Student: Which surface of the target, a lysozyme from Pseudomonadota, does this nanobody cover? Here are the sequences.

Target: MASRIKTSVVIGMVATALISGAEGLRTQAYKDPVGIPTICFGETRGVKIGDTATREQCRAMLDGRLVEISAAIDRCLVTAVPDMSYAALLSLAYNIGSGAFCASTLVKKANAGDVAGACEEILRWDKAGGVALPGLTRRRGDEHDLCRQGLGGKPHSRGAGI

Starting nanobody: QVQLQESGGGLVQAGGSLRLSCAASGRTFSIYTMGWFRQAPGKEREFVAAIFWSGGVTKYVDSVKGRFTISRDNSKNTVYLEMNSLKPEDTAVYYCGATTGRGIFYLDPEAYAYWGQGTQVTVSS

Predicted starting complex, target first:
Amino acid sequence: MASRIKTSVVIGMVATALISGAEGLRTQAYKDPVGIPTICFGETRGVKIGDTATREQCRAMLDGRLVEISAAIDRCLVTAVPDMSYAALLSLAYNIGSGAFCASTLVKKANAGDVAGACEEILRWDKAGGVALPGLTRRRGDEHDLCRQGLGGKPHSRGAGI
Amino acid sequence: QVQLQESGGGLVQAGGSLRLSCAASGRTFSIYTMGWFRQAPGKEREFVAAIFWSGGVTKYVDSVKGRFTISRDNSKNTVYLEMNSLKPEDTAVYYCGATTGRGIFYLDPEAYAYWGQGTQVTVSS
């Protein structure tokens, strides 16, 4: 079954906007606040200091990673979630990892039918190395607000209850 | 998915040493941040050490700095915790965990999606 990101242009566009806005674009690898080599829109997999990438390569990395993560979270998030809320959750999973996302209280609440409570769980992920970071807090707030705003709309009619 | 198996625990006198191993099975060990946590009876699981998959970045809780060393061998899909100058307060079940998220969440056990079964370390006075 195709992942939600492959079946909705809105999800891809909104998640990309959230992530690129929060991460910015860096075409040369740098160390993040805890010393981890990072490049592009926050990519850390396989990154070494000294690595470089073009803007086009950075966008391709982000697009590929989002497809991978959307496929992973679709296996654990089995409740119907509106497209805008899904994009917020996908943005969160990009940052915290699909494994942590799938094991989270957020997913348990969503799958139990409490999607609004799931949105509130986004706010918990705001500490780097045990220290609250204003940038993470703002990012979680943006994701939380979008998650909640999406619940004002009805699920897309293409597949009731999914 | 990855399965994790700890080994190397046991009983040791204070001042002694142990080396814990965490063997991973499954794909792409090299993309995981690996962490060691420990849990004493009646306490919450606490962070001990983490090693990031890129660049060999390591982090430690203050109480073990200078005594414990985390390392990894990606060719053997194994992470190690070398524990020296052991104290009775190091007594706990030691767990290894794995995550693919941003490594900035290394202190939070909820950031780790995969866990081993644990290995007991007992330090007698």

Tutor: CDR1 and CDR2 meet the target's V34, I36 and T44 to G46. CDR3 reaches its acidic E23 and D32, the stretch from N95 to G99, and a region around W125, G129 and L136. Numbering runs sequentially along each chain, without an antibody scheme. All structures and changes in binding here are computed, not measured.

Student: Is I31F+G101S favourable or unfavourable for binding in the first trial?

Tutor: Unfavourable, by prediction. In CDR1, F31 lies against target R45 just as isoleucine does. In CDR3, S101 adds a hydrogen bond to the backbone of target I96. These contacts don't explain the decline, and the starting design stays.

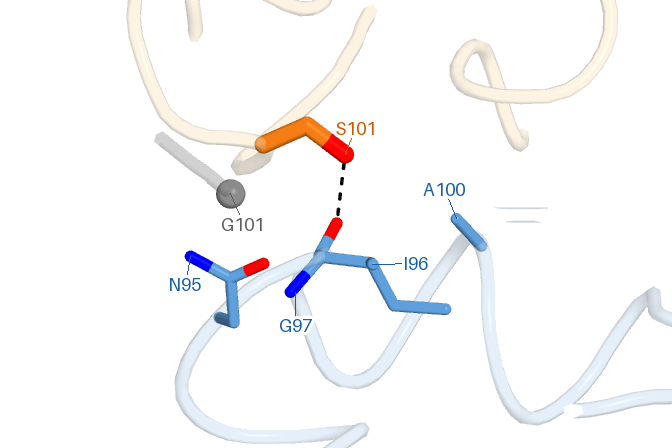
G101S near target N95, I96 and G97, with the old side chain gray, the new one orange and target residues blue. These views use one predicted model apiece and draw its polar contacts as dashes; some don't hold up in repeat predictions, and the text doesn't count them.

Student: Is T100D+D108E, in CDR3, expected to increase affinity?

Tutor: Yes, an increase is expected. Where threonine only grazes the target, D100 rests on its G97 and hydrogen bonds to S98 and the G99 backbone. Aspartate suits the start of a helix, where backbone NH groups are exposed, which may explain the gain, though neither substitution is tested alone. Position 108 trades a faint touch on target W125 for one on K127. This becomes the best design so far, the base and comparison for what follows.

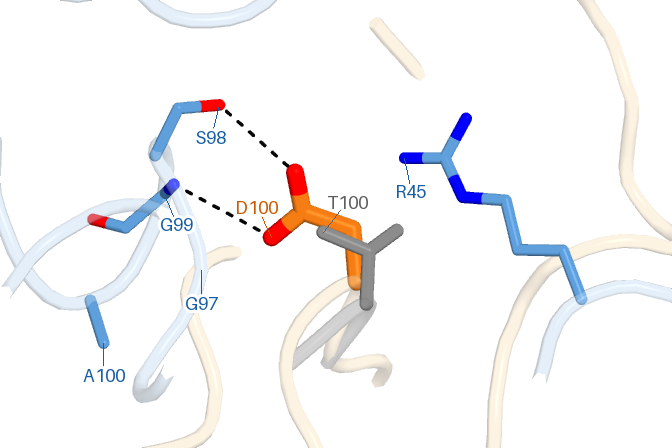
T100D beside target G97, S98 and G99.

Student: Say we engineer in R102K+L107I. Gain, loss or no real change?

Tutor: A predicted loss. In CDR3, R102 forms salt bridges with target E23 and D32, while lysine keeps only the one to E23. I107 contacts target G129 as leucine does. Either substitution could be responsible, and both are dropped.

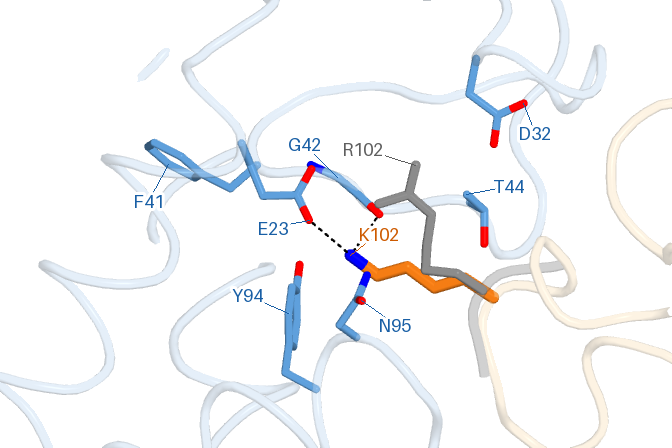
R102K near target E23, D32 and N95.

Student: Does G55M+R102K reduce binding?

Tutor: No, predicted binding holds. In CDR2, M55 gains a backbone hydrogen bond with target V47 and leans on K48, where glycine has no steady partner. K102 lacks both salt bridges here but still holds target G42 and N95. Gains may offset losses, or both may matter little. Neither substitution is kept.

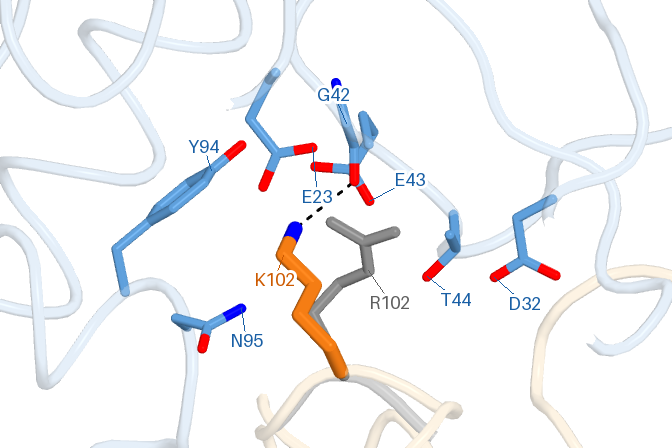
R102K among target E23, D32, G42 and N95.

Student: Could you say whether T99S+L107M, in CDR3, is a favourable change?

Tutor: Yes, it is predicted to be favourable. S99 gives up threonine's marginal contact with target I96, and M107 takes leucine's place against target G129. Flexible methionine might fit that loop better, but the contacts show no clear cause. Both enter the best design so far.

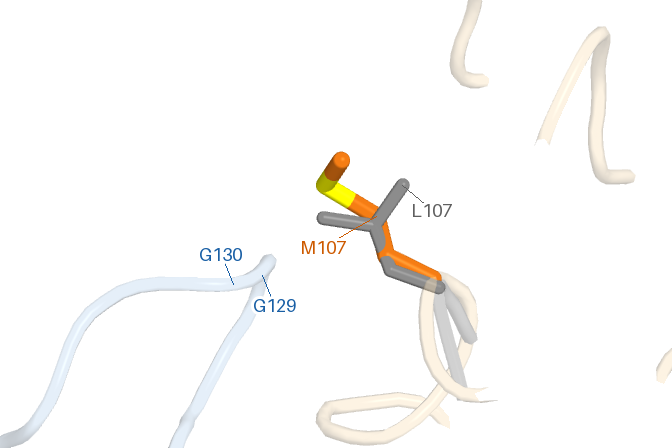
L107M beside target G129 and G130.

Student: Is R102E favourable or unfavourable?

Tutor: Unfavourable, the model says. Glutamate still hydrogen bonds to target N95, but it loses both salt bridges and puts negative charge beside E23. That repulsion probably outweighs relief from arginine's closeness to the target's positive R139. Arginine stays.

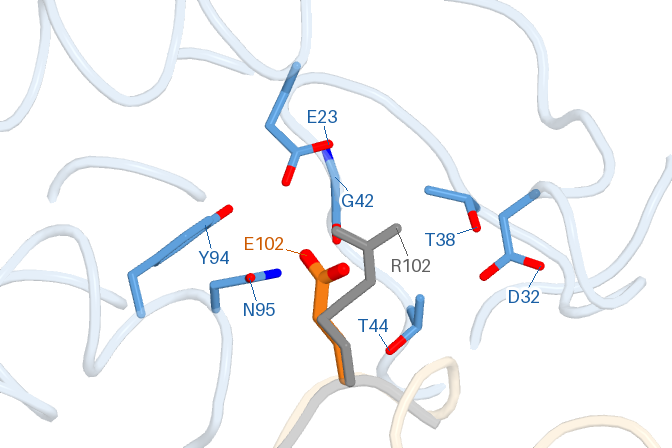
R102E near target E23, D32 and N95.

Student: Should A113G increase affinity?

Tutor: Yes, an increase is expected. This CDR3 alanine presses on target G99, whereas glycine just skims G99 and A100. Meanwhile, binder D100 gains a hydrogen bond to the target's S98 backbone, and binder E108 bonds to its G129 and G130 backbone. A few other contacts fade, but removing the methyl may let the loop settle better. G113 joins the best design so far.

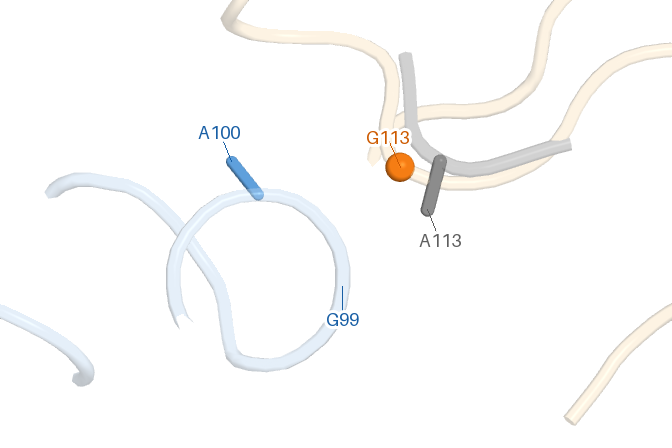
A113G beside target G99 and A100.

Student: Suppose we introduce F105V. Gain, loss or no real change?

Tutor: A large predicted loss. The CDR3 phenylalanine nestles against target N95, I96 and L136, while valine only brushes K127, A128 and L136. It is probably too short to fill this largely hydrophobic space, so F105 stays.

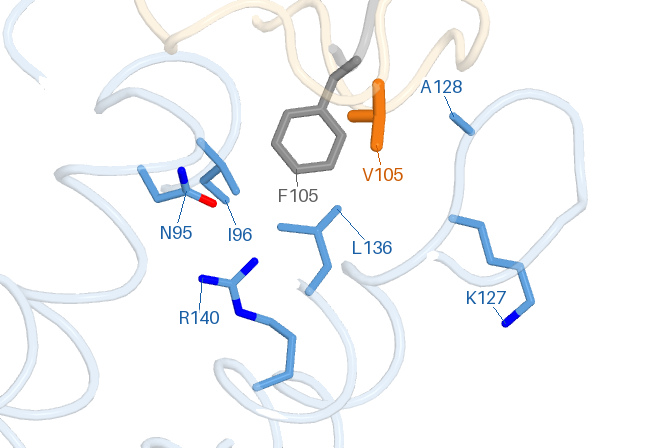
F105V among target N95, I96, A128 and L136.

Student: Does R102L reduce binding?

Tutor: Yes, sharply, in the prediction. Leucine keeps the backbone hydrogen bond and contact with target N95 but cannot form salt bridges with E23 or D32. A nonpolar group seems a poor partner for those carboxylates, and it is discarded.

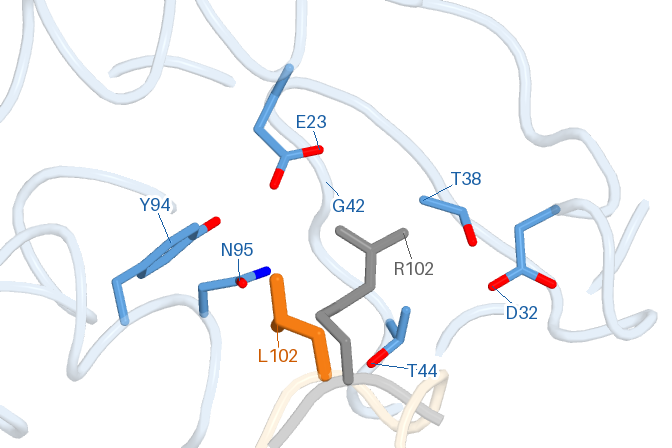
R102L near target E23, D32 and N95.

Student: Would I31L be a favourable change?

Tutor: It is predicted to be neutral. Both residues lie against target R45, and their similar size and chemistry presumably make them interchangeable. I31 remains.

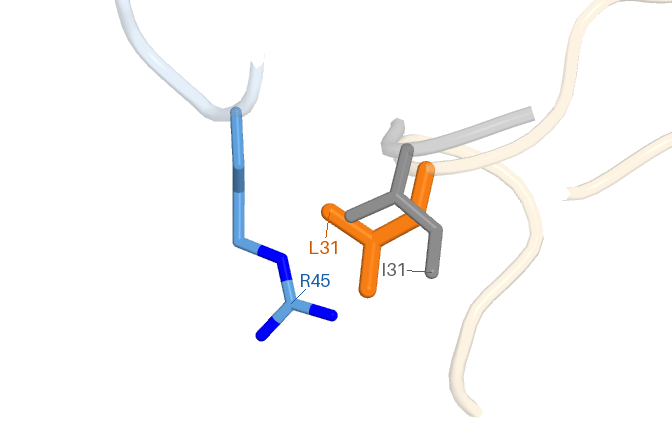
I31L beside target R45.

Student: Is M107S+G113S favourable or unfavourable?

Tutor: Strongly unfavourable, as modelled. S107 loses most of methionine's contact with target G129, and S113 puts a side chain back against target G99. Binder E108 also loses its bond to G129, and binder Y114 its contact with G99. Lost packing and crowding may both contribute. Neither substitution is kept.

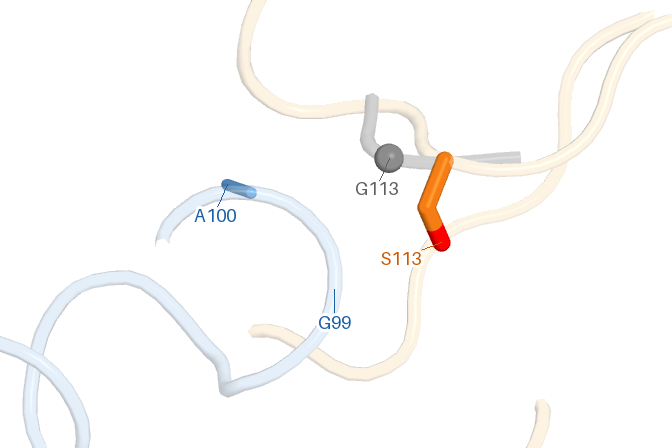
G113S beside target G99 and A100.

Student: Is K59P+D100M expected to raise affinity?

Tutor: No, a large decrease is expected, and the binder cannot be placed reliably, so its new contacts are unknown. Proline removes a CDR2 lysine that rests on target V34 and could distort the backbone. Methionine cannot copy aspartate's hydrogen bonds at target S98 and G99. The pair is dropped.

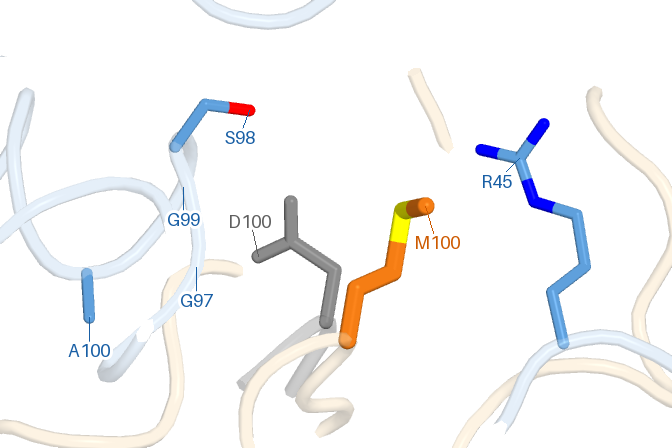
D100M near target G97, S98 and G99.

Student: Say we try G101N+G103S in CDR3. Gain, loss or no real change?

Tutor: A large computed loss. Both glycines make only glancing contact, while N101 hydrogen bonds to the target's I96 backbone, and S103 bonds to its D32 and touches V34. The added contacts don't explain the result. Perhaps the loop needs glycine's backbone freedom around binder R102. Both glycines stay.

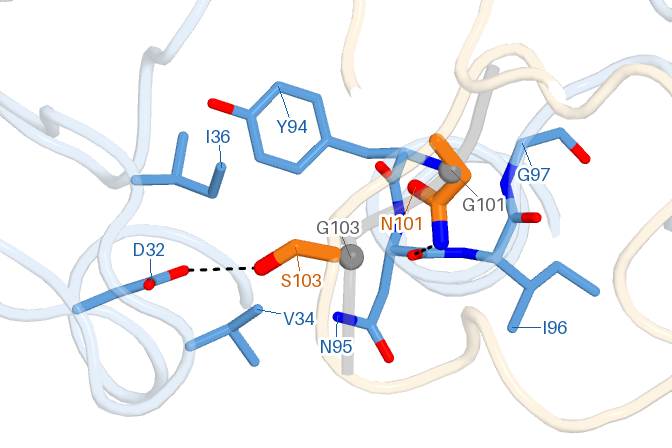
G101N and G103S near target D32, V34 and I96.

Student: Does M107N+E110F weaken binding?

Tutor: Yes, it is predicted to. The shorter, polar N107 hardly reaches target G129, while F110, also in CDR3, lies on target W125 as glutamate does. Lost packing at 107 is a plausible cause, though it isn't isolated. Neither is carried forward.

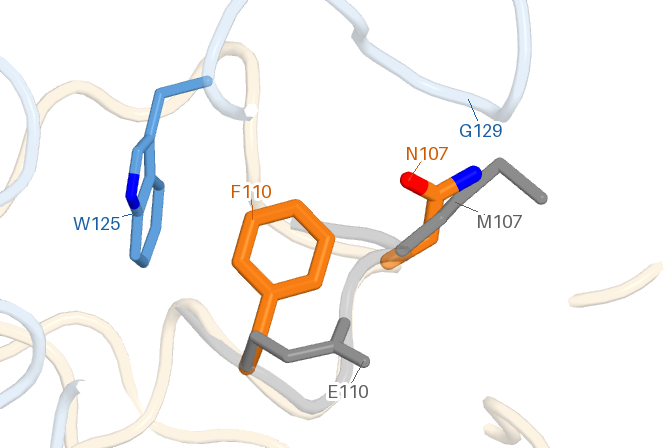
M107N and E110F with target G129 and W125.

Student: Does S54G+G113F count as a favourable change?

Tutor: No, it is predicted to be very unfavourable. Position 54, in CDR2, has no lasting target contact either way. F113 presses on target G99 and A100, and binder Y114 loses its hold on G99. Bulk at 113 is the likelier culprit, given that glycine outperforms alanine there. Both are dropped.

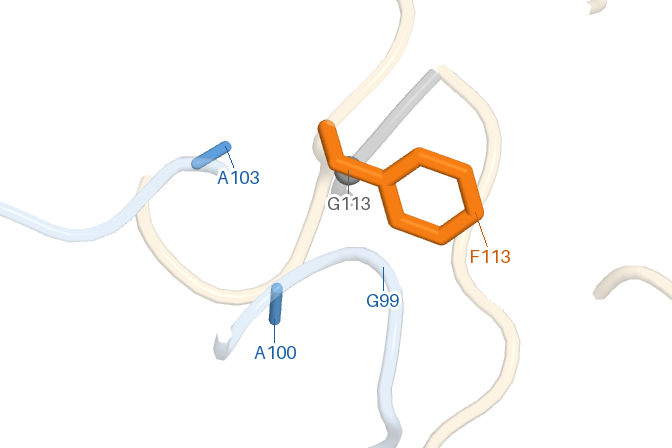
G113F near target G99, A100 and A103.

Student: Is R102K on its own favourable or unfavourable?

Tutor: Neither; it looks neutral in the model. Lysine loses the salt bridge to target D32, keeps E23 and N95, and adds a hydrogen bond to the G42 backbone. Positive charge therefore seems to matter more than arginine's exact contacts. This also casts suspicion on L107I in the earlier pairing, although the background differs. R102 stays.

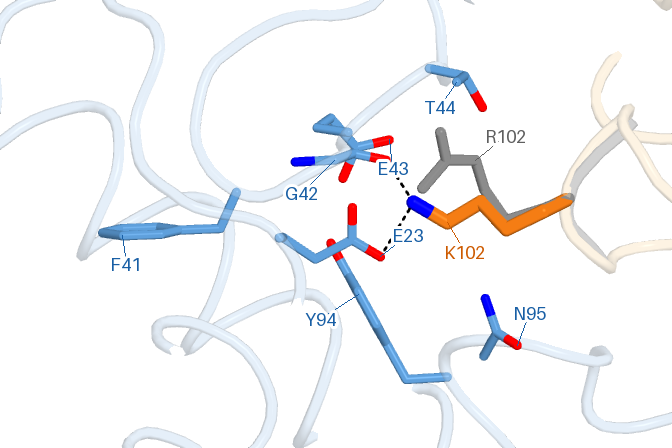
R102K near target E23, G42 and N95.

Student: Should we expect higher affinity from F105G+E108D?

Tutor: No, a large decrease is expected. G105 abandons the ring's contacts with target N95, I96 and L136, and the shorter D108 loses the hydrogen bonds to target G129 and G130. The valine result suggests that losing the ring could be enough, but both may contribute. Neither is kept.

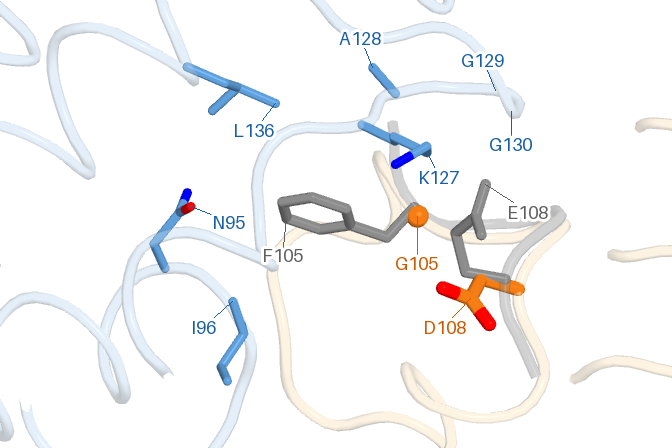
F105G and E108D near target I96, G129, G130 and L136.

Student: Say we build in F52K+D100Q. Gain, loss or no real change?

Tutor: A large predicted loss, with no trustworthy placement of the binder. Lysine replaces a CDR2 ring that covers the target's hydrophobic V34 and I36. Glutamine is longer than aspartate and uncharged, so it may fit poorly at target S98 and G99. Their effects cannot be separated, and both are dropped.

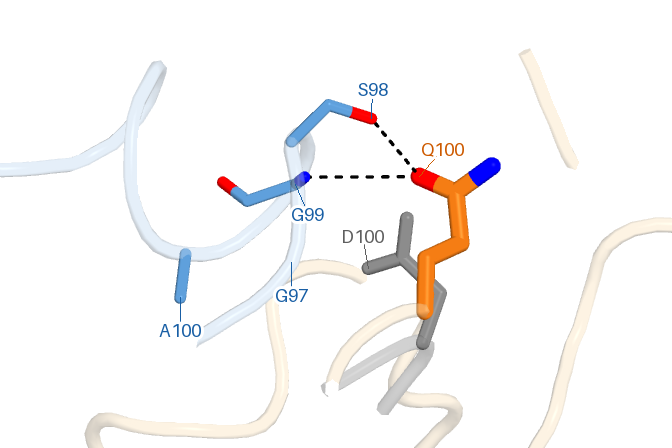
D100Q near target G97, S98 and G99.

Student: Which design is best overall?

Tutor: The one carrying T99S+T100D+L107M+D108E+A113G. It is predicted to bind far better than the start, with a confidently modelled interface.

Final nanobody: QVQLQESGGGLVQAGGSLRLSCAASGRTFSIYTMGWFRQAPGKEREFVAAIFWSGGVTKYVDSVKGRFTISRDNSKNTVYLEMNSLKPEDTAVYYCGASDGRGIFYMEPEAYGYWGQGTQVTVSS

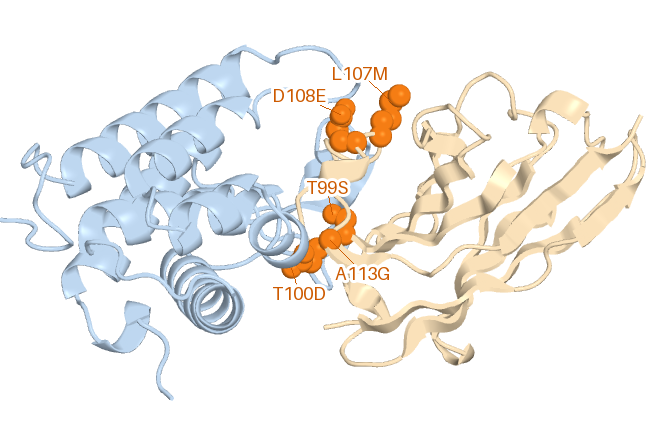
The final complex, with the target pale blue, the binder pale orange and side chains that differ from the start as orange spheres.

Student: What does this target want from a binder?

Tutor: The predictions favour an interface carried mainly by CDR3. Single substitutions support a positive residue at 102 facing target E23 and D32, a large hydrophobic side chain such as phenylalanine at 105 against target I96 and L136, and glycine at 113 beside target G99.

Paired substitutions suggest, less firmly, aspartate at 100 for target S98 and G99, methionine at 107 and glutamate at 108 along the target's G129 loop, and glycines at 101 and 103. In CDR2, F52 and K59 cover target V34 and seem worth keeping, while position 31 accepts isoleucine or leucine.

The predictions argue against an acidic or nonpolar residue at 102 and a small one at 105, and probably against short polar residues at 107 or bulk at 113. An extra hydrogen bond is no guarantee of better predicted binding, especially where it costs a loop glycine.